# Designing a nanobody against a polyketide cyclase

A glutamate on a loop just ahead of a helix stood out on this polyketide cyclase from Streptomycetaceae: the starting nanobody surrounded it with aromatic rings and an arginine. Every structure and binding effect here was predicted by computer, not measured.

Target sequence: MPTLSVIAAIDVPAARIWEAVGDFEDPSAWHPWPVDEHTGDERRLRTPDGTTVRERLVEHDAAGHSYRYRALDGLPLSGRLALESIAGGTMCLVVWSVRFESAPAEQLPLLRELEHAVLRPGLRSLREAFG

Starting nanobody: EVQLVESGGGLVQAGGSLRLSCAASGSISRIFLMGWYRQAPGKQRVVVASIASDGSTDYSNSVKGRFTISRDNAKNTVYLQMNSLKPEDTAVYYCWLYTSVFKRYWGQGTQVTVSS

Numbering runs sequentially along each chain, without an antibody scheme. The glutamate, target Glu106, met binder Tyr37, Trp96, Tyr98 and Arg104. The nanobody's first two binding loops, CDR1 and CDR2, lay against the target helix carrying Leu110 and Glu113, while CDR3 reached the target's Asp49 loop. Each candidate was made from the incumbent, the best design so far.

Candidate 1. After the substitution of phenylalanine 102 to glycine, predicted affinity was far lower. The CDR3 ring had rested against target Trp33, Val53, Ala71 and Leu77, and glycine offered no side chain to cover that hydrophobic patch. This was the probable cost, although the variant could not be placed reliably.

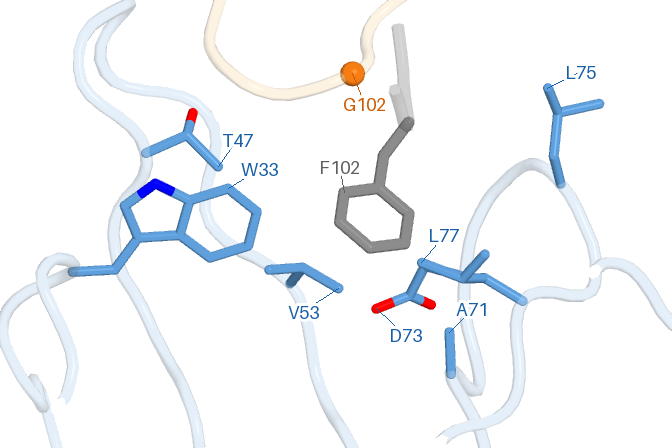
Phenylalanine 102 to glycine, overlaid on the earlier pose, with the old side chain gray, the new residue orange and target residues including Trp33, Val53 and Leu77 blue. These views use one predicted model apiece and draw its polar contacts as dashes; the text counts only contacts that most of the models share.

Candidate 2. The arginine 30 to isoleucine variant was predicted to perform better than the incumbent, and replaced it. In CDR1, arginine had only grazed target Pro48; isoleucine settled against Pro48 and Asp49, with a backbone hydrogen bond to the latter. The pose also shifted, bringing binder Phe102 against target Leu75 and Phe100, so the benefit may not have been purely local.

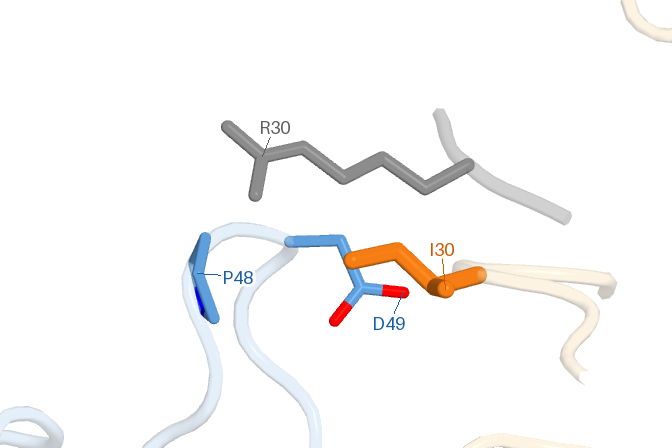
Arginine 30 to isoleucine, beside target Pro48 and Asp49.

Candidate 3. The short version for serine 29 to glycine, serine 50 to asparagine and phenylalanine 102 to isoleucine: likely worse binding. Positions 29 and 50 stayed peripheral, while Ile102 kept the ring's partners and added a backbone hydrogen bond with target Leu75. Binder Tyr98, however, lost its hydrogen bond to target Glu106, a possible cause that no single substitution could be blamed for.

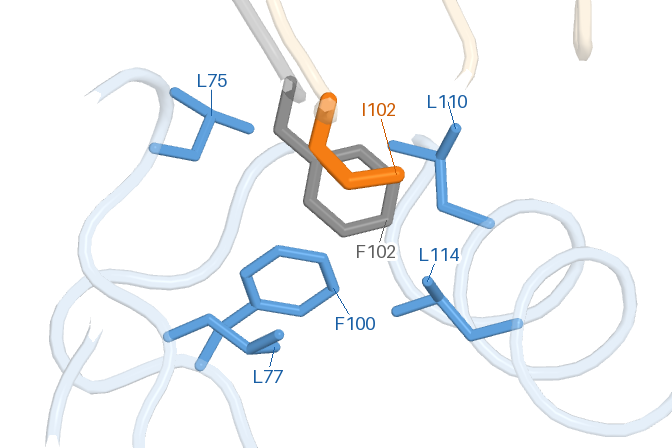
Phenylalanine 102 to isoleucine, among target Leu75, Phe100, Leu110 and Leu114.

Candidate 4. With valine 101 to alanine and phenylalanine 102 to leucine, the modelled binder gripped more tightly, and both were kept. Ala101 gave up close packing with target Thr51 and Val53; Leu102 retained target Phe100 and Leu114 but released Leu75 and Leu110. Smaller side chains may have let the loops settle, since binder Ser29 and Ser100 now engaged target Pro48.

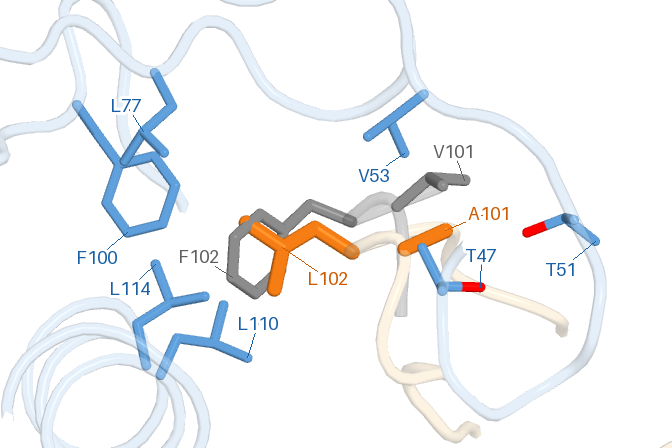
Valine 101 to alanine and phenylalanine 102 to leucine, near target Thr51, Val53, Phe100 and Leu114.

Candidate 5. After serine 29 to arginine and serine 100 to threonine, computed affinity was higher, giving a new incumbent. Arg29 lost serine's hydrogen bond to the target Pro48 backbone. Binder Thr100 kept serine's contact with Pro48 and added hydrogen bonds to target Thr47 and Asp49. That polar network plausibly helped, though neither substitution was tested alone.

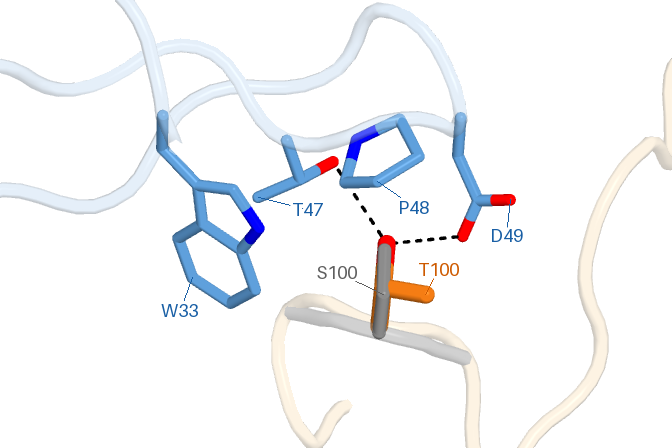
Serine 100 to threonine, beside target Thr47, Pro48 and Asp49.

Candidate 6. The variant combining isoleucine 30 to serine, threonine 99 to asparagine and lysine 103 to arginine outperformed the incumbent in prediction, and all were carried forward. Ile30 had by now been touching only target Pro48; Ser30 regained packing and a backbone hydrogen bond with Asp49. Asn99, whose amide can donate to a carboxylate, bonded to that same aspartate, which threonine had merely brushed. Position 103 made no lasting contact either way. Closer engagement of Asp49 may have outweighed the bonds binder Thr100 lost to it.

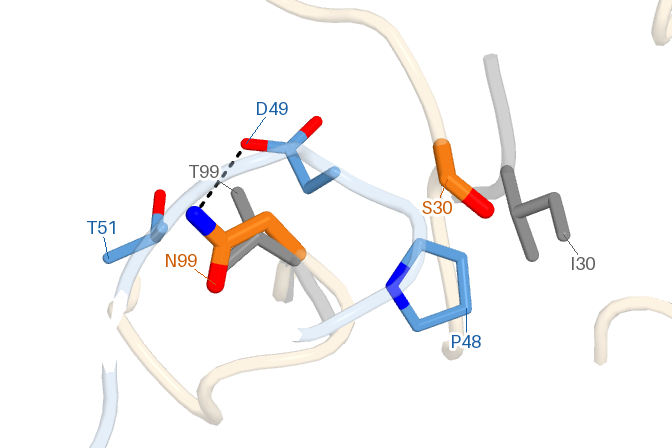
Isoleucine 30 to serine and threonine 99 to asparagine, around target Pro48, Asp49 and Thr51.

Candidate 7. The forecast for threonine 100 to serine, alanine 101 to valine and leucine 102 to phenylalanine: far worse binding. Restoring these starting residues added hydrophobic contacts, including target Val53, Leu75 and Leu77. But position 100 lost its hydrogen bonds, and binder Arg29 and Ser30 loosened from the target's Asp49 loop. The extra bulk perhaps levered them away.

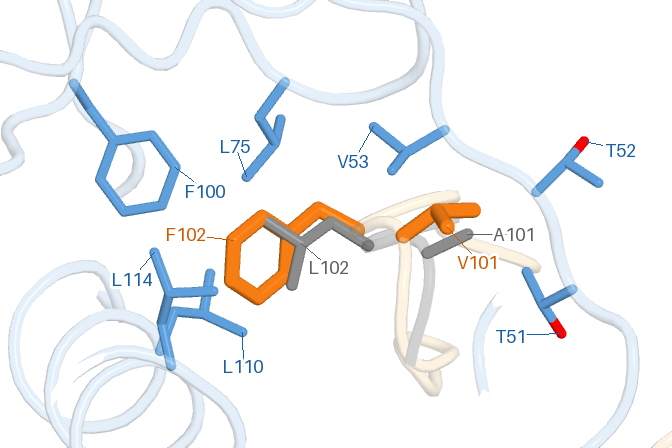
Alanine 101 to valine and leucine 102 to phenylalanine, near target Val53, Leu75 and Phe100.

Candidate 8. With leucine 33 to tyrosine and tryptophan 96 to histidine, the binder was expected to grip far less tightly. Tyr33 still lay against target Glu106, Pro109 and Leu110 but lacked leucine's backbone hydrogen bond to Glu113. The smaller His96 scarcely reached Glu106, which tryptophan had pressed against. Either loss could have mattered.

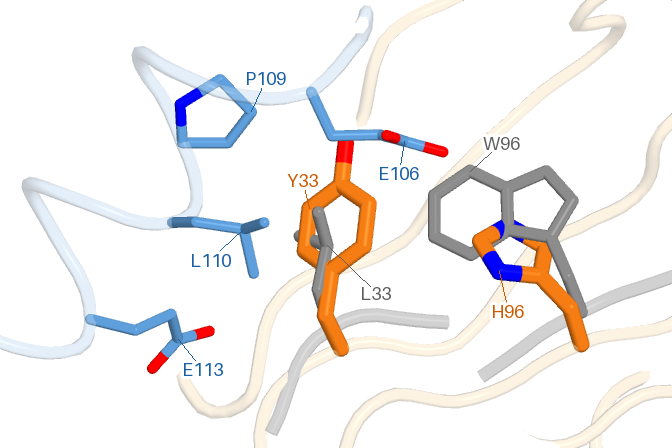
Leucine 33 to tyrosine and tryptophan 96 to histidine, with target Glu106, Pro109, Leu110 and Glu113.

Candidate 9. After asparagine 99 to glutamate, predicted affinity fell sharply. Asparagine had hydrogen-bonded to target Asp49, whereas glutamate would bring a negative charge up to another. Repulsion was a reasonable inference, but no dependable pose emerged to confirm it.

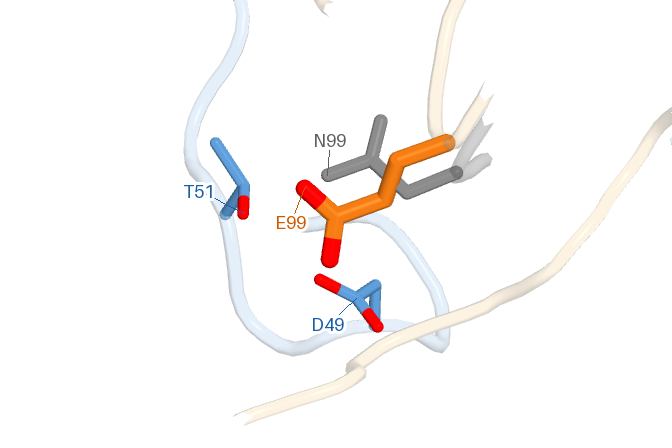
Asparagine 99 to glutamate, overlaid on the earlier pose beside target Asp49 and Thr51.

Candidate 10. The serine 30 to arginine and threonine 100 to serine variant was computed to perform worse than the incumbent. Arg30 kept the backbone bond to target Asp49 but lost packing there. Binder Ser100 gained hydrogen bonds to Asp49 while Asn99 lost its own. These mixed changes did not clearly explain the decline.

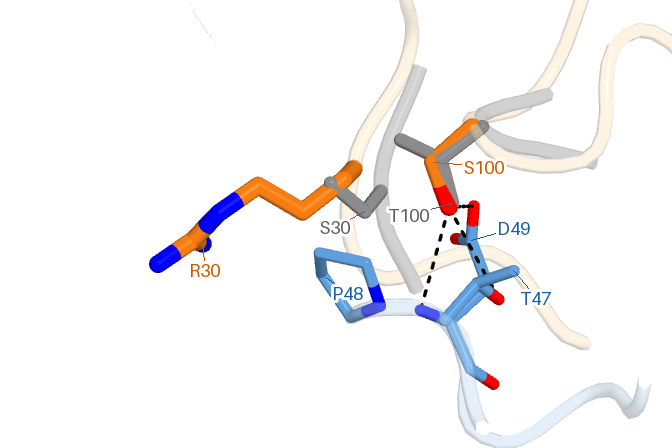
Serine 30 to arginine and threonine 100 to serine, near target Thr47, Pro48 and Asp49.

Candidate 11. The short version for phenylalanine 32 to leucine: much worse predicted binding. The CDR1 ring had spanned target Glu113 and Ala117, a helical turn apart; leucine reached only Glu113. Binder Arg29 and Ser30 lost their backbone bonds to target Asp49, and binder Asp54 approached the like-charged Glu113. The ring apparently helped position the surrounding loops.

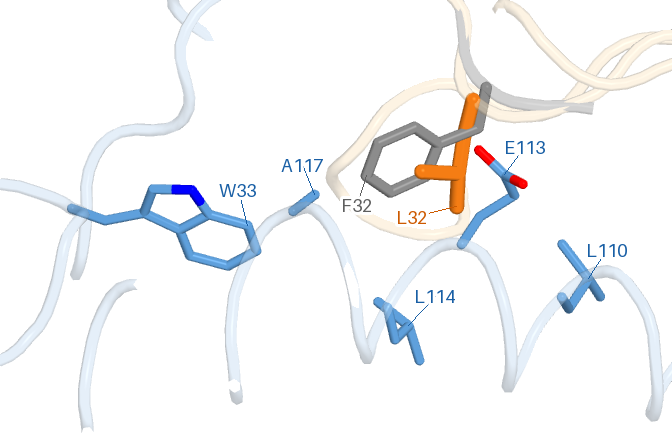
Phenylalanine 32 to leucine, beside target Glu113, Leu114 and Ala117.

Candidate 12. With serine 30 to arginine, tyrosine 98 to valine and arginine 104 to glutamine, the modelled grip was far weaker. Val98 kept target Leu75 and Leu110, but target Glu106 lost its salt bridge with position 104 and its hydrogen bonds from binder Tyr98 and Tyr37. Stripping partners from this carboxylate probably hurt, although Arg30 also drew back from target Pro48 and Asp49.

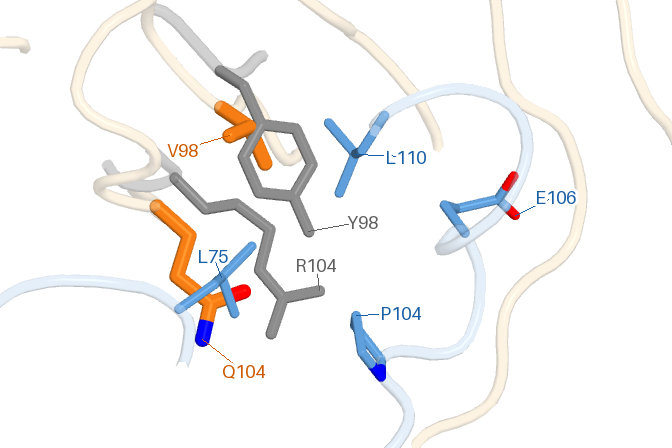
Tyrosine 98 to valine and arginine 104 to glutamine, with target Leu75, Glu106 and Leu110.

Candidate 13. After arginine 104 to lysine, predicted affinity was about the same, and the incumbent stayed. Lysine preserved the salt bridge to target Glu106, suggesting that positive charge mattered more here than side-chain shape.

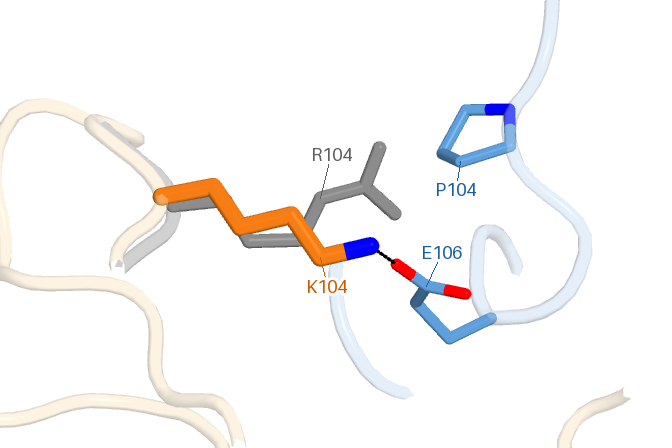
Arginine 104 to lysine, beside target Pro104 and Glu106.

Candidate 14. The variant with leucine 33 to methionine, tyrosine 98 to serine and asparagine 99 to tyrosine fared far worse than the incumbent in prediction. Together, the original residues had hydrogen-bonded to target Glu113, Glu106 and Asp49, right across the site. Without a trustworthy pose, the damage could not be apportioned.

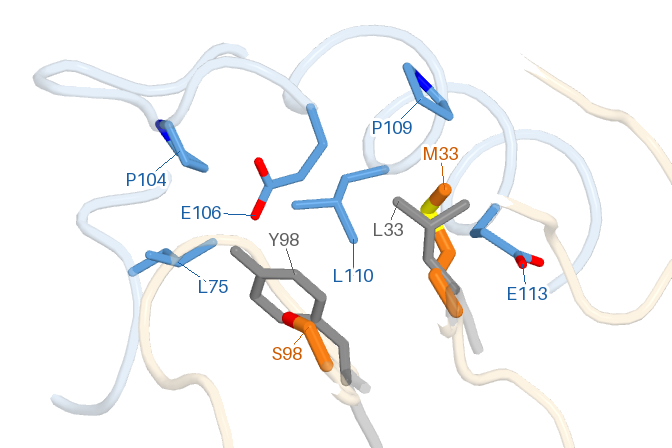
Leucine 33 to methionine and tyrosine 98 to serine, overlaid on the earlier pose near target Glu106, Leu110 and Glu113.

Candidate 15. The forecast for arginine 29 to leucine, serine 50 to arginine and arginine 104 to glutamate: far worse binding. Arg50 gained a hydrogen bond to the target Ala105 backbone, but Leu29 lost the backbone bond to target Asp49, and Glu104 lost the salt bridge to target Glu106. Charge reversal was a plausible, though unisolated, cause.

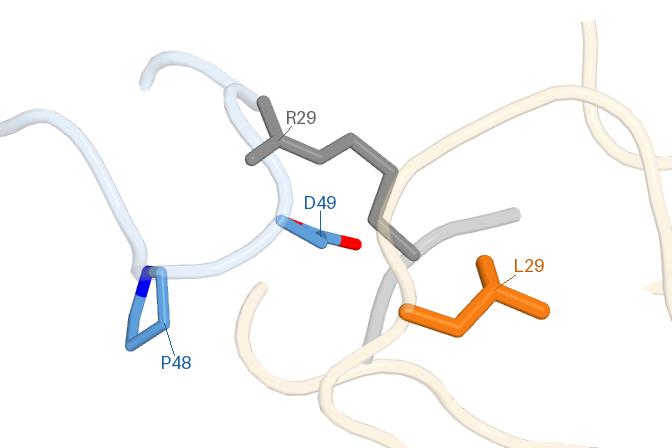
Arginine 29 to leucine, beside target Pro48 and Asp49.

Candidate 6 was the best design overall, predicted to bind far better than the start, with a confidently modelled interface. It had acquired Arg29, Ser30, Asn99, Thr100, Ala101, Leu102 and Arg103.

Final nanobody: EVQLVESGGGLVQAGGSLRLSCAASGSIRSIFLMGWYRQAPGKQRVVVASIASDGSTDYSNSVKGRFTISRDNAKNTVYLQMNSLKPEDTAVYYCWLYNTALRRYWGQGTQVTVSS

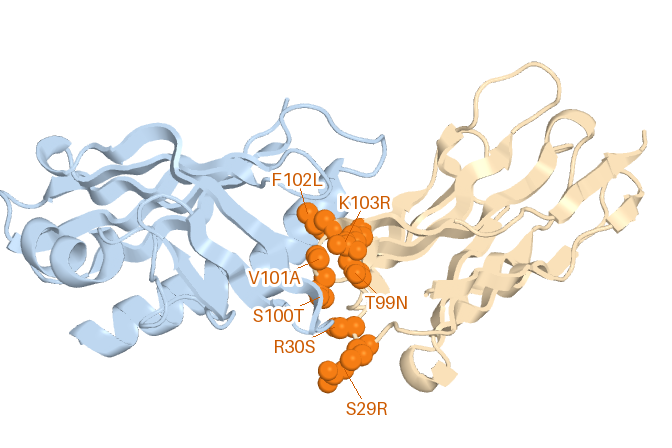
The final complex, with the target pale blue, the binder pale orange and side chains that differ from the start as orange spheres.

The predictions favored a binder that satisfied the target's acidic residues. Around target Glu106, that meant aromatic Tyr37, Trp96 and Tyr98 plus a positive charge at binder position 104. At the target's Asp49 loop, it meant neutral hydrogen-bond donors, Asn99 and Thr100, supported by the backbone of positions 29 and 30. Against the target helix, binder Phe32 and Leu33 supplied packing, while Ser53 and Asp58, never varied, paired with target Glu113 and Arg112 respectively.

At binder positions 101 and 102, the predictions favored modest hydrophobic side chains, alanine and leucine. They argued against glycine at 102, leucine at 32, acidic residues facing target Asp49 or Glu106, and extra hydrophobic contact bought at the expense of the polar network.